Fitting a minibinder to a bacterial OB-fold

A histidine sits on a strand of this target, a bacterial OB-fold domain-containing protein, and side chains from all three helices of a 63-residue minibinder gather around it. Every structure and outcome described here is a computational prediction, and none comes from an assay.

The target sequence is: MPAEDSAEKPLIQLREILSQTAEKGDATISGVVIKRISPGNYLIHDGTGTLEVDIPHHKLPPGGLLPHTPIRLQGVIQHDGNESLEIDVDTIHWSF

The starting binder is: SNLEEMSFEELLRELIELLKEEGVSDEEIENQVRQFKQMPEERAKEFLRVLIKYIREEIAARQ

Predicted structure:
């Protein structure tokens, strides 16, 4: 019985996204919530960089993400409309 | 202060003091501390250094 929640998606550092070197596709980001910038928009830091991440309301837990807490984001690395890389978040875990 | 030289306990203590000064409840602080204690210590230290830096910068920006 698998208990692992991220075993199938590779761990990606935010530095790779920010420098445009990350491969597109499935990804896991392990980091900490710095703050909520606006509804559904959060600043995340993983030790290698910071990234503003938009998360659709239906994918957020009730009350949203708590600042100052460790989290894991799983989703897909893709280009946004400006050719910058972003993560399209599918799942959020508090697996610590 | 040199966050890279601080031990895990010292980093936790610093975060707790900052959160108290910011008016965070004791219950919420205990929950956050518990989460950091449940992860590998070196990763927790990395996250704590980031958080402390951001909170200090936010406080400084208000002054």
């Amino acid at each position: 019985m698998p208990a692992e929640d991220s075993a199938e998606k590779p761990l990606i550092q935010l530095r790779e996204i920010l420098s445009q070197t990350a491969e597109k596709g499935d990804a896991t980001i392990s980091g900490v919530v710095i703050k909520r910038i606006s509804p559904g928009n959060y600043l995340i830091h993983d030790g290698t960089g910071t990234l503003e991440v938009d998360i659709p309301h239906h994918k957020l837990p009730p009350g949203g993400l708590l600042p100052h807490t460790p989290i894991r984001l799983q989703g897909v690395i893709q280009h946004d409309g400006n050719e910058s890389l972003e993560i399209d978040v599918d799942t959020i875990h508090w697996s610590f | 202060s040199n966050l890279e030289e601080m031990s895990f306990e010292e980093l936790l203590r610093e975060l707790i003091e900052l959160l108290k000064e910011e008016g965070v409840s004791d219950e919420e602080i205990e929950n956050q501390v518990r989460q950091f204690k449940q992860m590998p210590e070196e990763r927790a230290k990395e996250f704590l250094r980031v958080l402390i830096k951001y909170i200090r910068e936010e406080i400084a920006a208000r002054q």

That histidine is H68. The target site also includes nonpolar V32, I34 and P70 and polar S30, H45 and R72 on strands, with D46, G47 and F96 in loops. Each candidate mutates the binder and is compared with the running best, initially the starting design.

What happens when F36V, Q38M, M39F and L51I arrive together? The binder's F36, Q38 and M39, in helix 2 and the following loop, cover the target's P70 and F96, while L51 in helix 3 meets its V32 and H68. This candidate is predicted to bind far more weakly and has no reliable placement on the target. Reshaping so much packing probably spoils the fit, though no single mutation can be blamed.

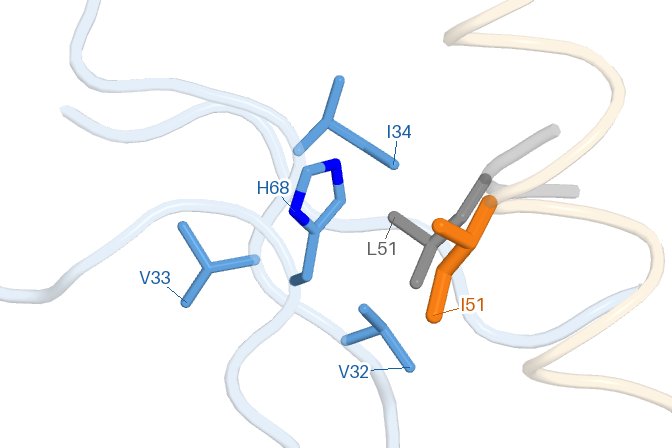
L51I beside target V32 and H68, with the old side chain in gray, the new one in orange and target residues in blue. Only one of the repeated predictions is pictured each time, with dashes for its possible hydrogen bonds; the description keeps to bonds found in a majority of the models.

How about V50L and I55Q, in helix 3, where the original residues touch the target's H45 and H68 respectively? Predicted binding is about the same, so the starting design stays. L50 keeps the H45 contact, Q55 has no lasting partner, and the binder's Q32 gains a hydrogen bond to the backbone of target P67. Isoleucine seems dispensable at position 55.

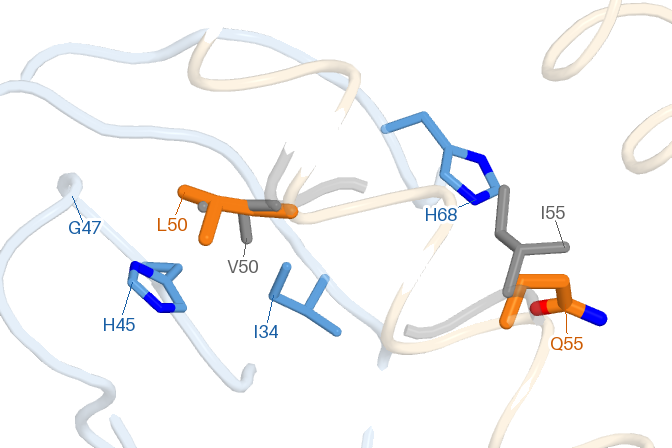
V50L and I55Q with target H45 and H68.

What do F36L and R43K do, given that F36 rests on the target's P70 and R43, in helix 3, only grazes its S30 and D46? The binder is predicted to hold far more weakly, with no convincing bound structure. Lysine preserves the charge, so the likelier cause is losing the aromatic ring, a shape that stacks well against proline.

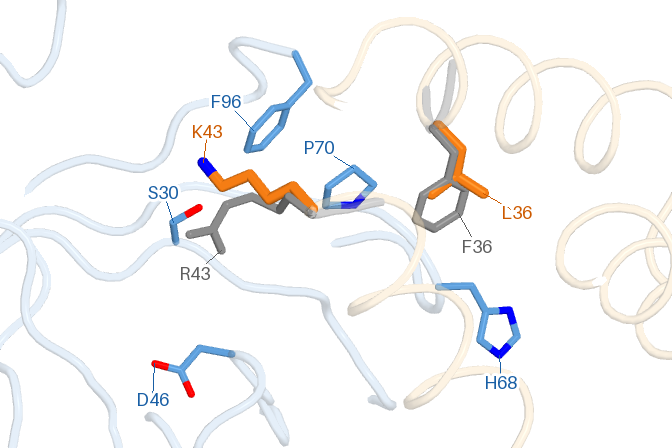
F36L and R43K, overlaid on the earlier pose, near target P70, S30 and D46.

What follows from Q35I, V50H, Y54Q and I55S? Q35 in helix 2 lies against the target's P70, and the helix 3 residues meet its H45, I34 and H68 in turn. Much weaker binding is predicted, and the pose becomes uncertain. Making this face of helix 3 more polar plausibly removes too much hydrophobic contact.

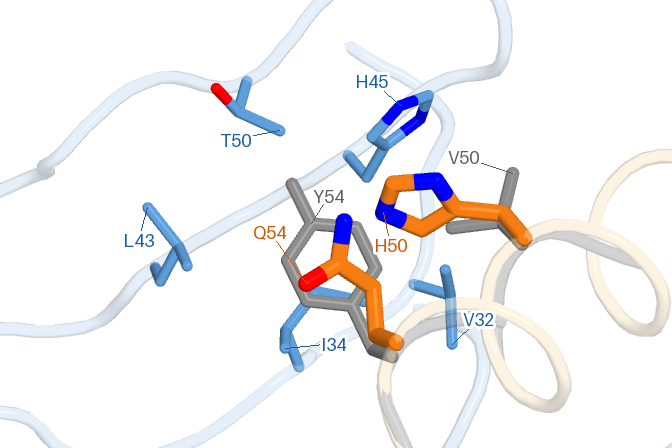
Y54Q and V50H, overlaid on the earlier pose, near target I34 and H45.

How does the binder respond to F47I and V50R? In helix 3, F47 spreads over the target's G31, V32, D46 and P70, and V50 touches its H45. The candidate is predicted to bind far more weakly. With no trustworthy pose, either the lost ring or the long, charged arginine could be responsible.

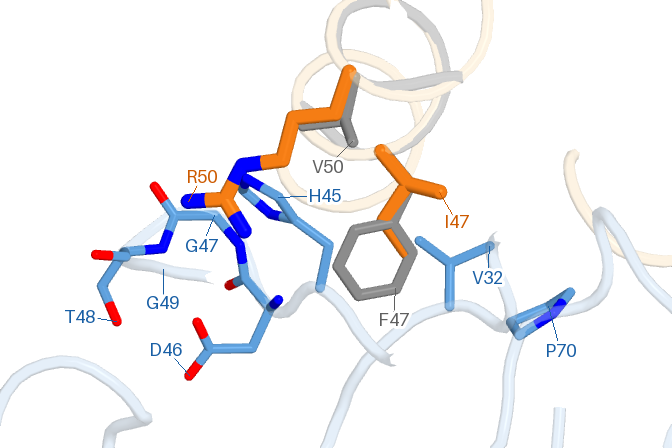
F47I and V50R, overlaid on the earlier pose, near target V32, H45 and P70.

And R43I with F47R, which replace the light touch on target S30 and D46 and the ring over target G31 and V32? Predicted binding falls steeply, and no clear docking emerges. A charge may be costly to bury at position 47, although that mutation is not tested alone.

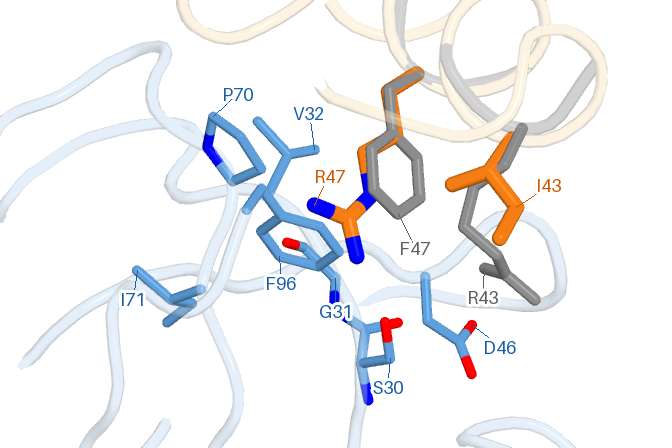
F47R and R43I, overlaid on the earlier pose, near target S30, G31 and V32.

What does Y54Q do alone, replacing the tyrosine that leans on the target's I34? It is predicted to bind more weakly, and its placement is unreliable. Glutamine probably cannot cover the isoleucine as a broad ring does.

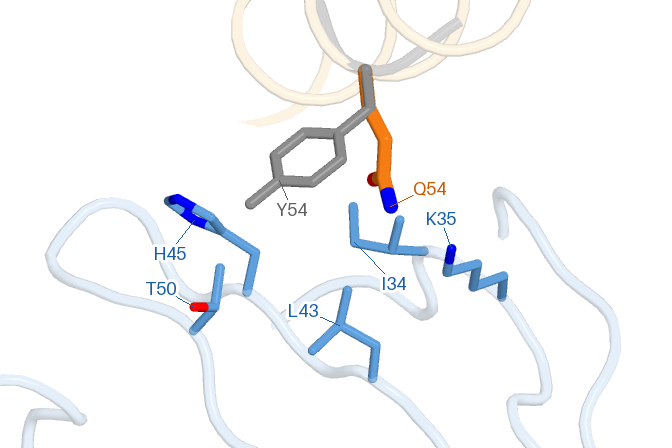
Y54Q, overlaid on the earlier pose, near target I34 and H45.

What about Q32L, in helix 2, where glutamine lies against the target's H68 and T69? This candidate is predicted to bind far more tightly and becomes the running best. L32 touches the same residues, so the gain likely comes from chemistry: leucine fills a similar space without burying a polar amide that must give up its water.

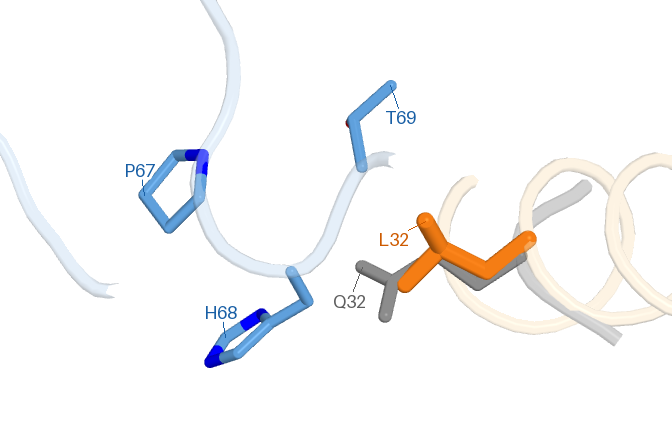
Q32L with target P67, H68 and T69.

With L32 in place, what comes of F36Y and F47N, which alter the rings on target P70 and on target G31 and V32? Tighter binding is predicted, and both mutations carry forward. Y36 still covers P70, and its hydroxyl makes a hydrogen bond to the target's H68 backbone. N47 stays against G31 and V32. Elsewhere, the binder's V50 now reaches target D46 and G47, and its R43 sits near the like-charged target R72. The new hydrogen bond is a plausible source of the gain, but the two mutations are not separated.

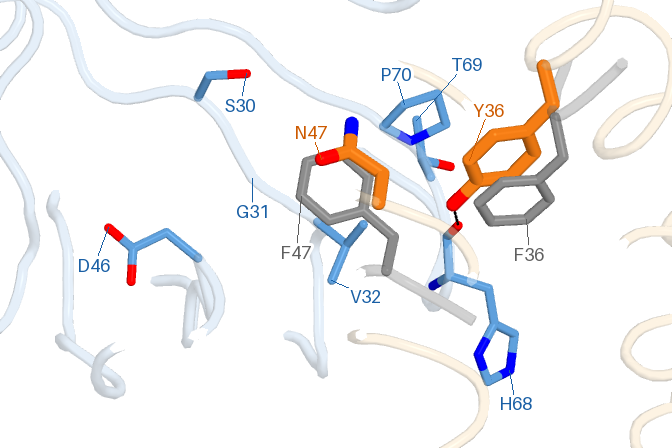
F47N and F36Y with target G31, V32, H68 and P70.

What if R43L is paired with I55R? In the running best, R43 forms a salt bridge with the target's E4 while lying near its R72, and I55 just brushes its H68. The pair is predicted to bind much more weakly. L43 only skims target S30 and F96, while R55 makes hydrogen bonds to target H68 and the I34 backbone. Those bonds may fail to repay the lost salt bridge or the cost of confining an arginine.

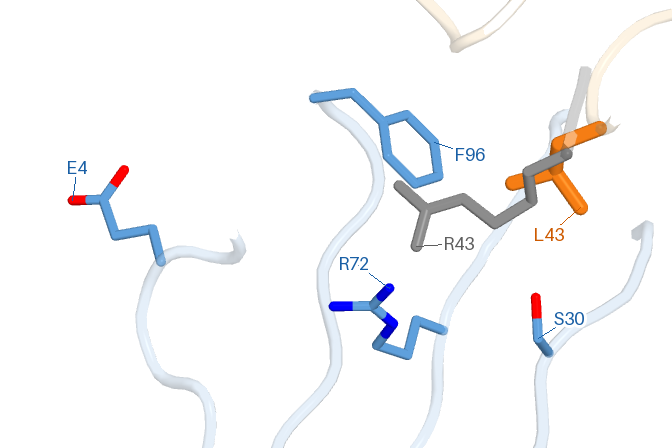
R43L with target E4, S30, R72 and F96.

Does anything change with P40V, in the loop between helices 2 and 3, where proline has no persistent contact with the target? Predicted binding is far weaker, and the binder finds no dependable pose. Contacts do not explain this; the rigid proline may help set the angle between the helices.

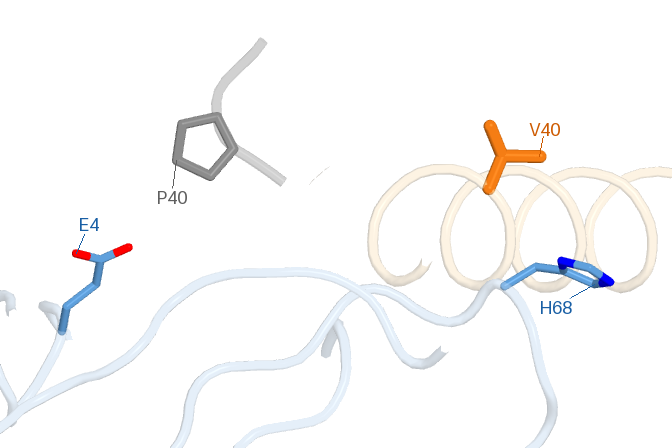
P40V, overlaid on the earlier pose, with target E4 and H68.

How do K20R, R43Q, V50I and L51A fare? K20 in helix 1 has no regular target partner, R43 pairs with target E4, V50 covers target H45, D46 and G47, and L51 meets target V32 and H68. The candidate is predicted to bind more weakly. R20 stays unengaged, Q43 loses the salt bridge and A51 hardly reaches V32. I50 adds contact with V32 and the binder's I55 settles against H68, but these apparently do not offset the losses.

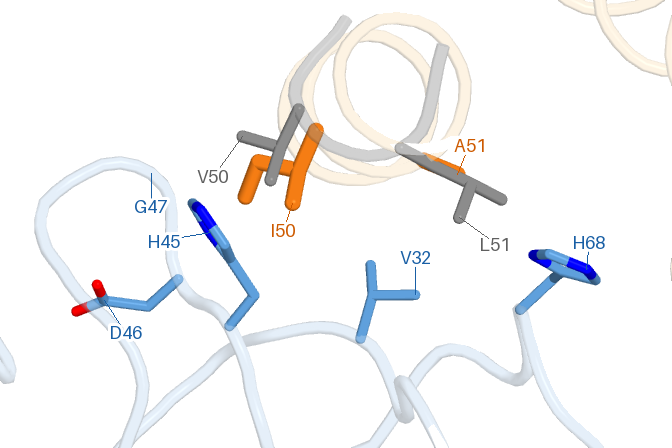
V50I and L51A with target V32, H45 and H68.

What is the effect of E28M, Q35N, R43H and V50R? In helix 2, E28 grazes target L66 and P67 and Q35 lies on target P70, while R43 and V50 meet the target's E4 and H45 patch. Far weaker binding is predicted, without a credible pose. V50R has appeared in a similar loss before, which makes it a suspect, though both times it has company.

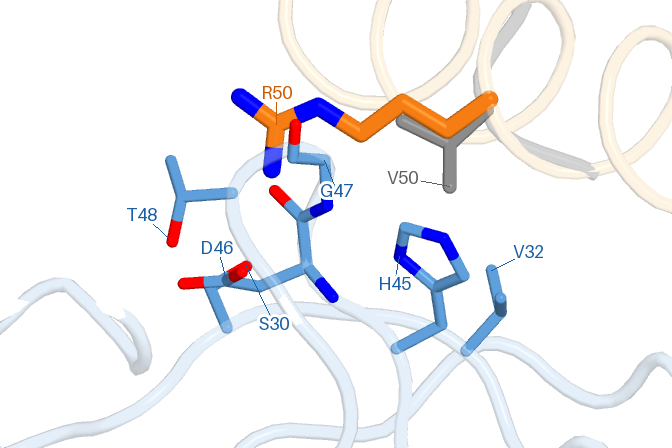
V50R, overlaid on the earlier pose, near target H45, D46 and G47.

What about L32F, R43K, Y54W and I55F? On the target, L32 contacts H68 and T69, R43 pairs with E4, Y54 covers I34 and I55 skims H68. This combination is predicted to bind far more weakly, and its position is unresolved. Three bulkier aromatic side chains may simply crowd the interface.

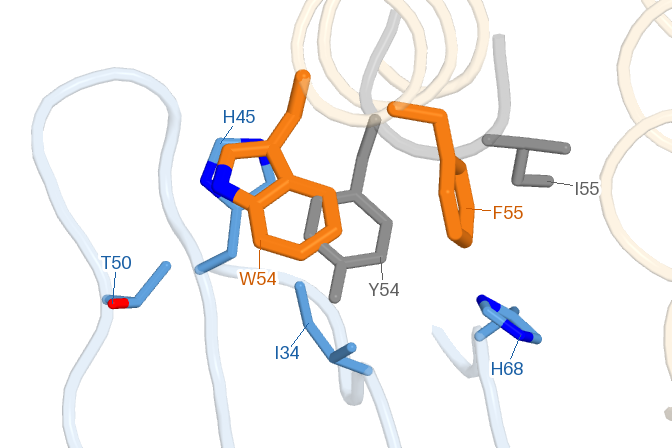
Y54W and I55F with target I34, H45 and H68.

Where do Q38G, R43E, V50I and I55L lead? Q38 rests on target F96, R43 lies by target E4 and R72, V50 covers target H45, D46 and G47, and I55 brushes target H68. The candidate is predicted to bind more tightly, and all four mutations enter the running best. E43 forms a salt bridge with R72 and a hydrogen bond to target S30. I50 and L55 keep their predecessors' contacts, while G38 nearly lets go of F96. Turning repulsion from R72 into attraction is the most appealing explanation, but no candidate isolates it.

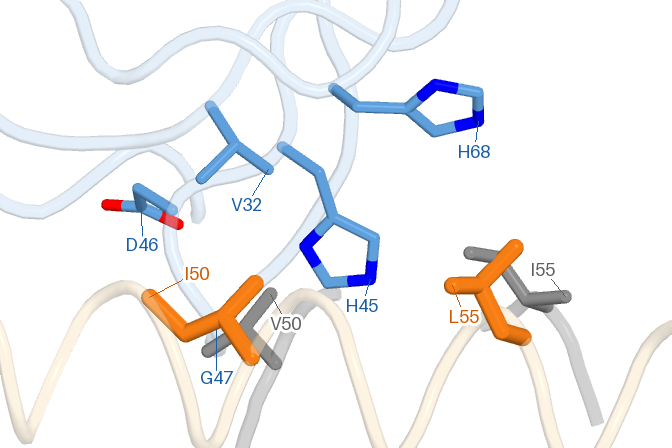
V50I and I55L with target H45, D46, G47 and H68.

What does Y54D do, now that the tyrosine lies on both I34 and H45 of the target? It is predicted to bind far more weakly, with no well-defined complex. Like glutamine earlier, aspartate lacks the ring, and its short, charged side chain probably suits the nonpolar I34 poorly.

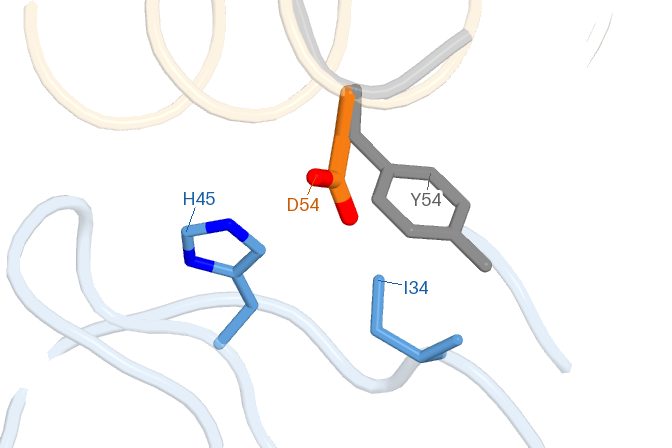
Y54D, overlaid on the earlier pose, near target I34 and H45.

How does L51A behave by itself, shortening the leucine that touches the target's H68? Weaker binding is predicted. A51 makes only glancing contact with target V32 and H68. The binder's E28 gains packing against target L66, and its Q35 and N47 gain hydrogen bonds to the target's W94 backbone and S30, yet the leucine's bulk seems to be worth more.

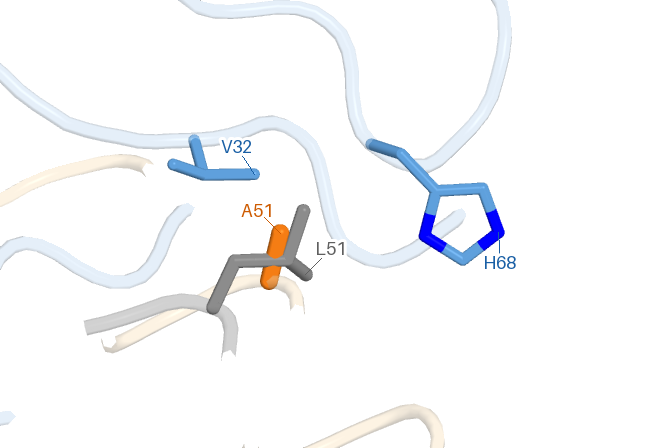
L51A with target V32 and H68.

What happens with V24Y, in the loop after helix 1, where valine scarcely reaches the target's H68? Predicted binding is essentially unchanged, and the running best stays. Y24 lies against H68 and makes a hydrogen bond to it, but the binder's L19 loses its own H68 contact, so one interaction may simply replace another.

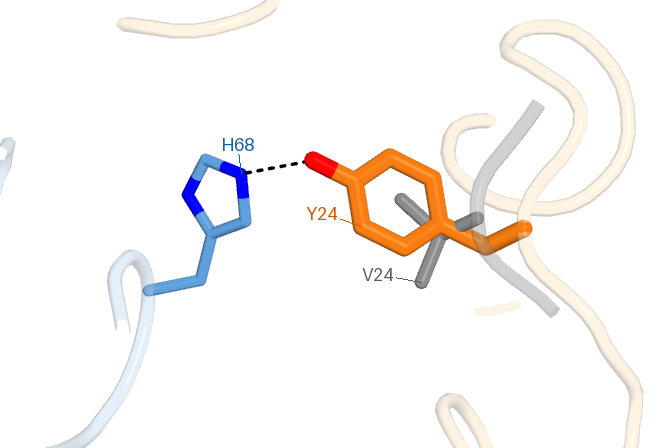
V24Y with target H68.

The best design overall carries Q32L, F36Y, Q38G, R43E, F47N, V50I and I55L, and is predicted to bind far more tightly than the start, with a confidently modelled interface.

Its sequence is: SNLEEMSFEELLRELIELLKEEGVSDEEIENLVRQYKGMPEEEAKENLRILIKYLREEIAARQ

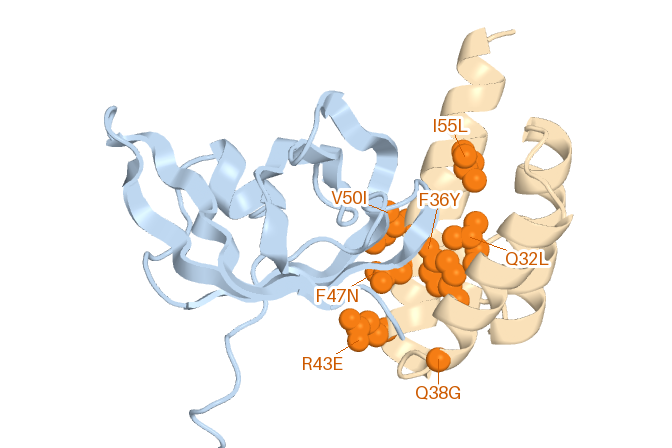
The final complex, with the target in pale blue, the binder in pale orange and side chains that differ from the start as orange spheres.

The predictions favor a binder that surrounds the target's H68 with leucines, here at positions 19, 32 and 51, with the clearest gain coming from leucine at 32. They favor aromatic rings at binder positions 36 and 54: one tyrosine covers target P70 and bonds to the H68 backbone, and the other covers target I34 and H45. The binder's Q35 and M39 complete the packing around P70, with M39 also reaching target F96.

On evidence from combined mutations, they also favor a glutamate at 43 facing target R72 and S30, and a medium aliphatic side chain at 50 over target H45, D46 and G47. Position 47 accepts asparagine, which in the final model bonds to the target's G31 backbone.

The predictions argue against trimming L51 to alanine, trading Y54 for a smaller polar or charged residue, or swapping the loop's P40 for valine. Less certainly, they discourage losing the ring at 36, placing arginine at 47, 50 or 55, and enlarging several interface side chains at once. Extra hydrogen bonds do not by themselves improve predicted binding when existing packing or a salt bridge is lost along the way.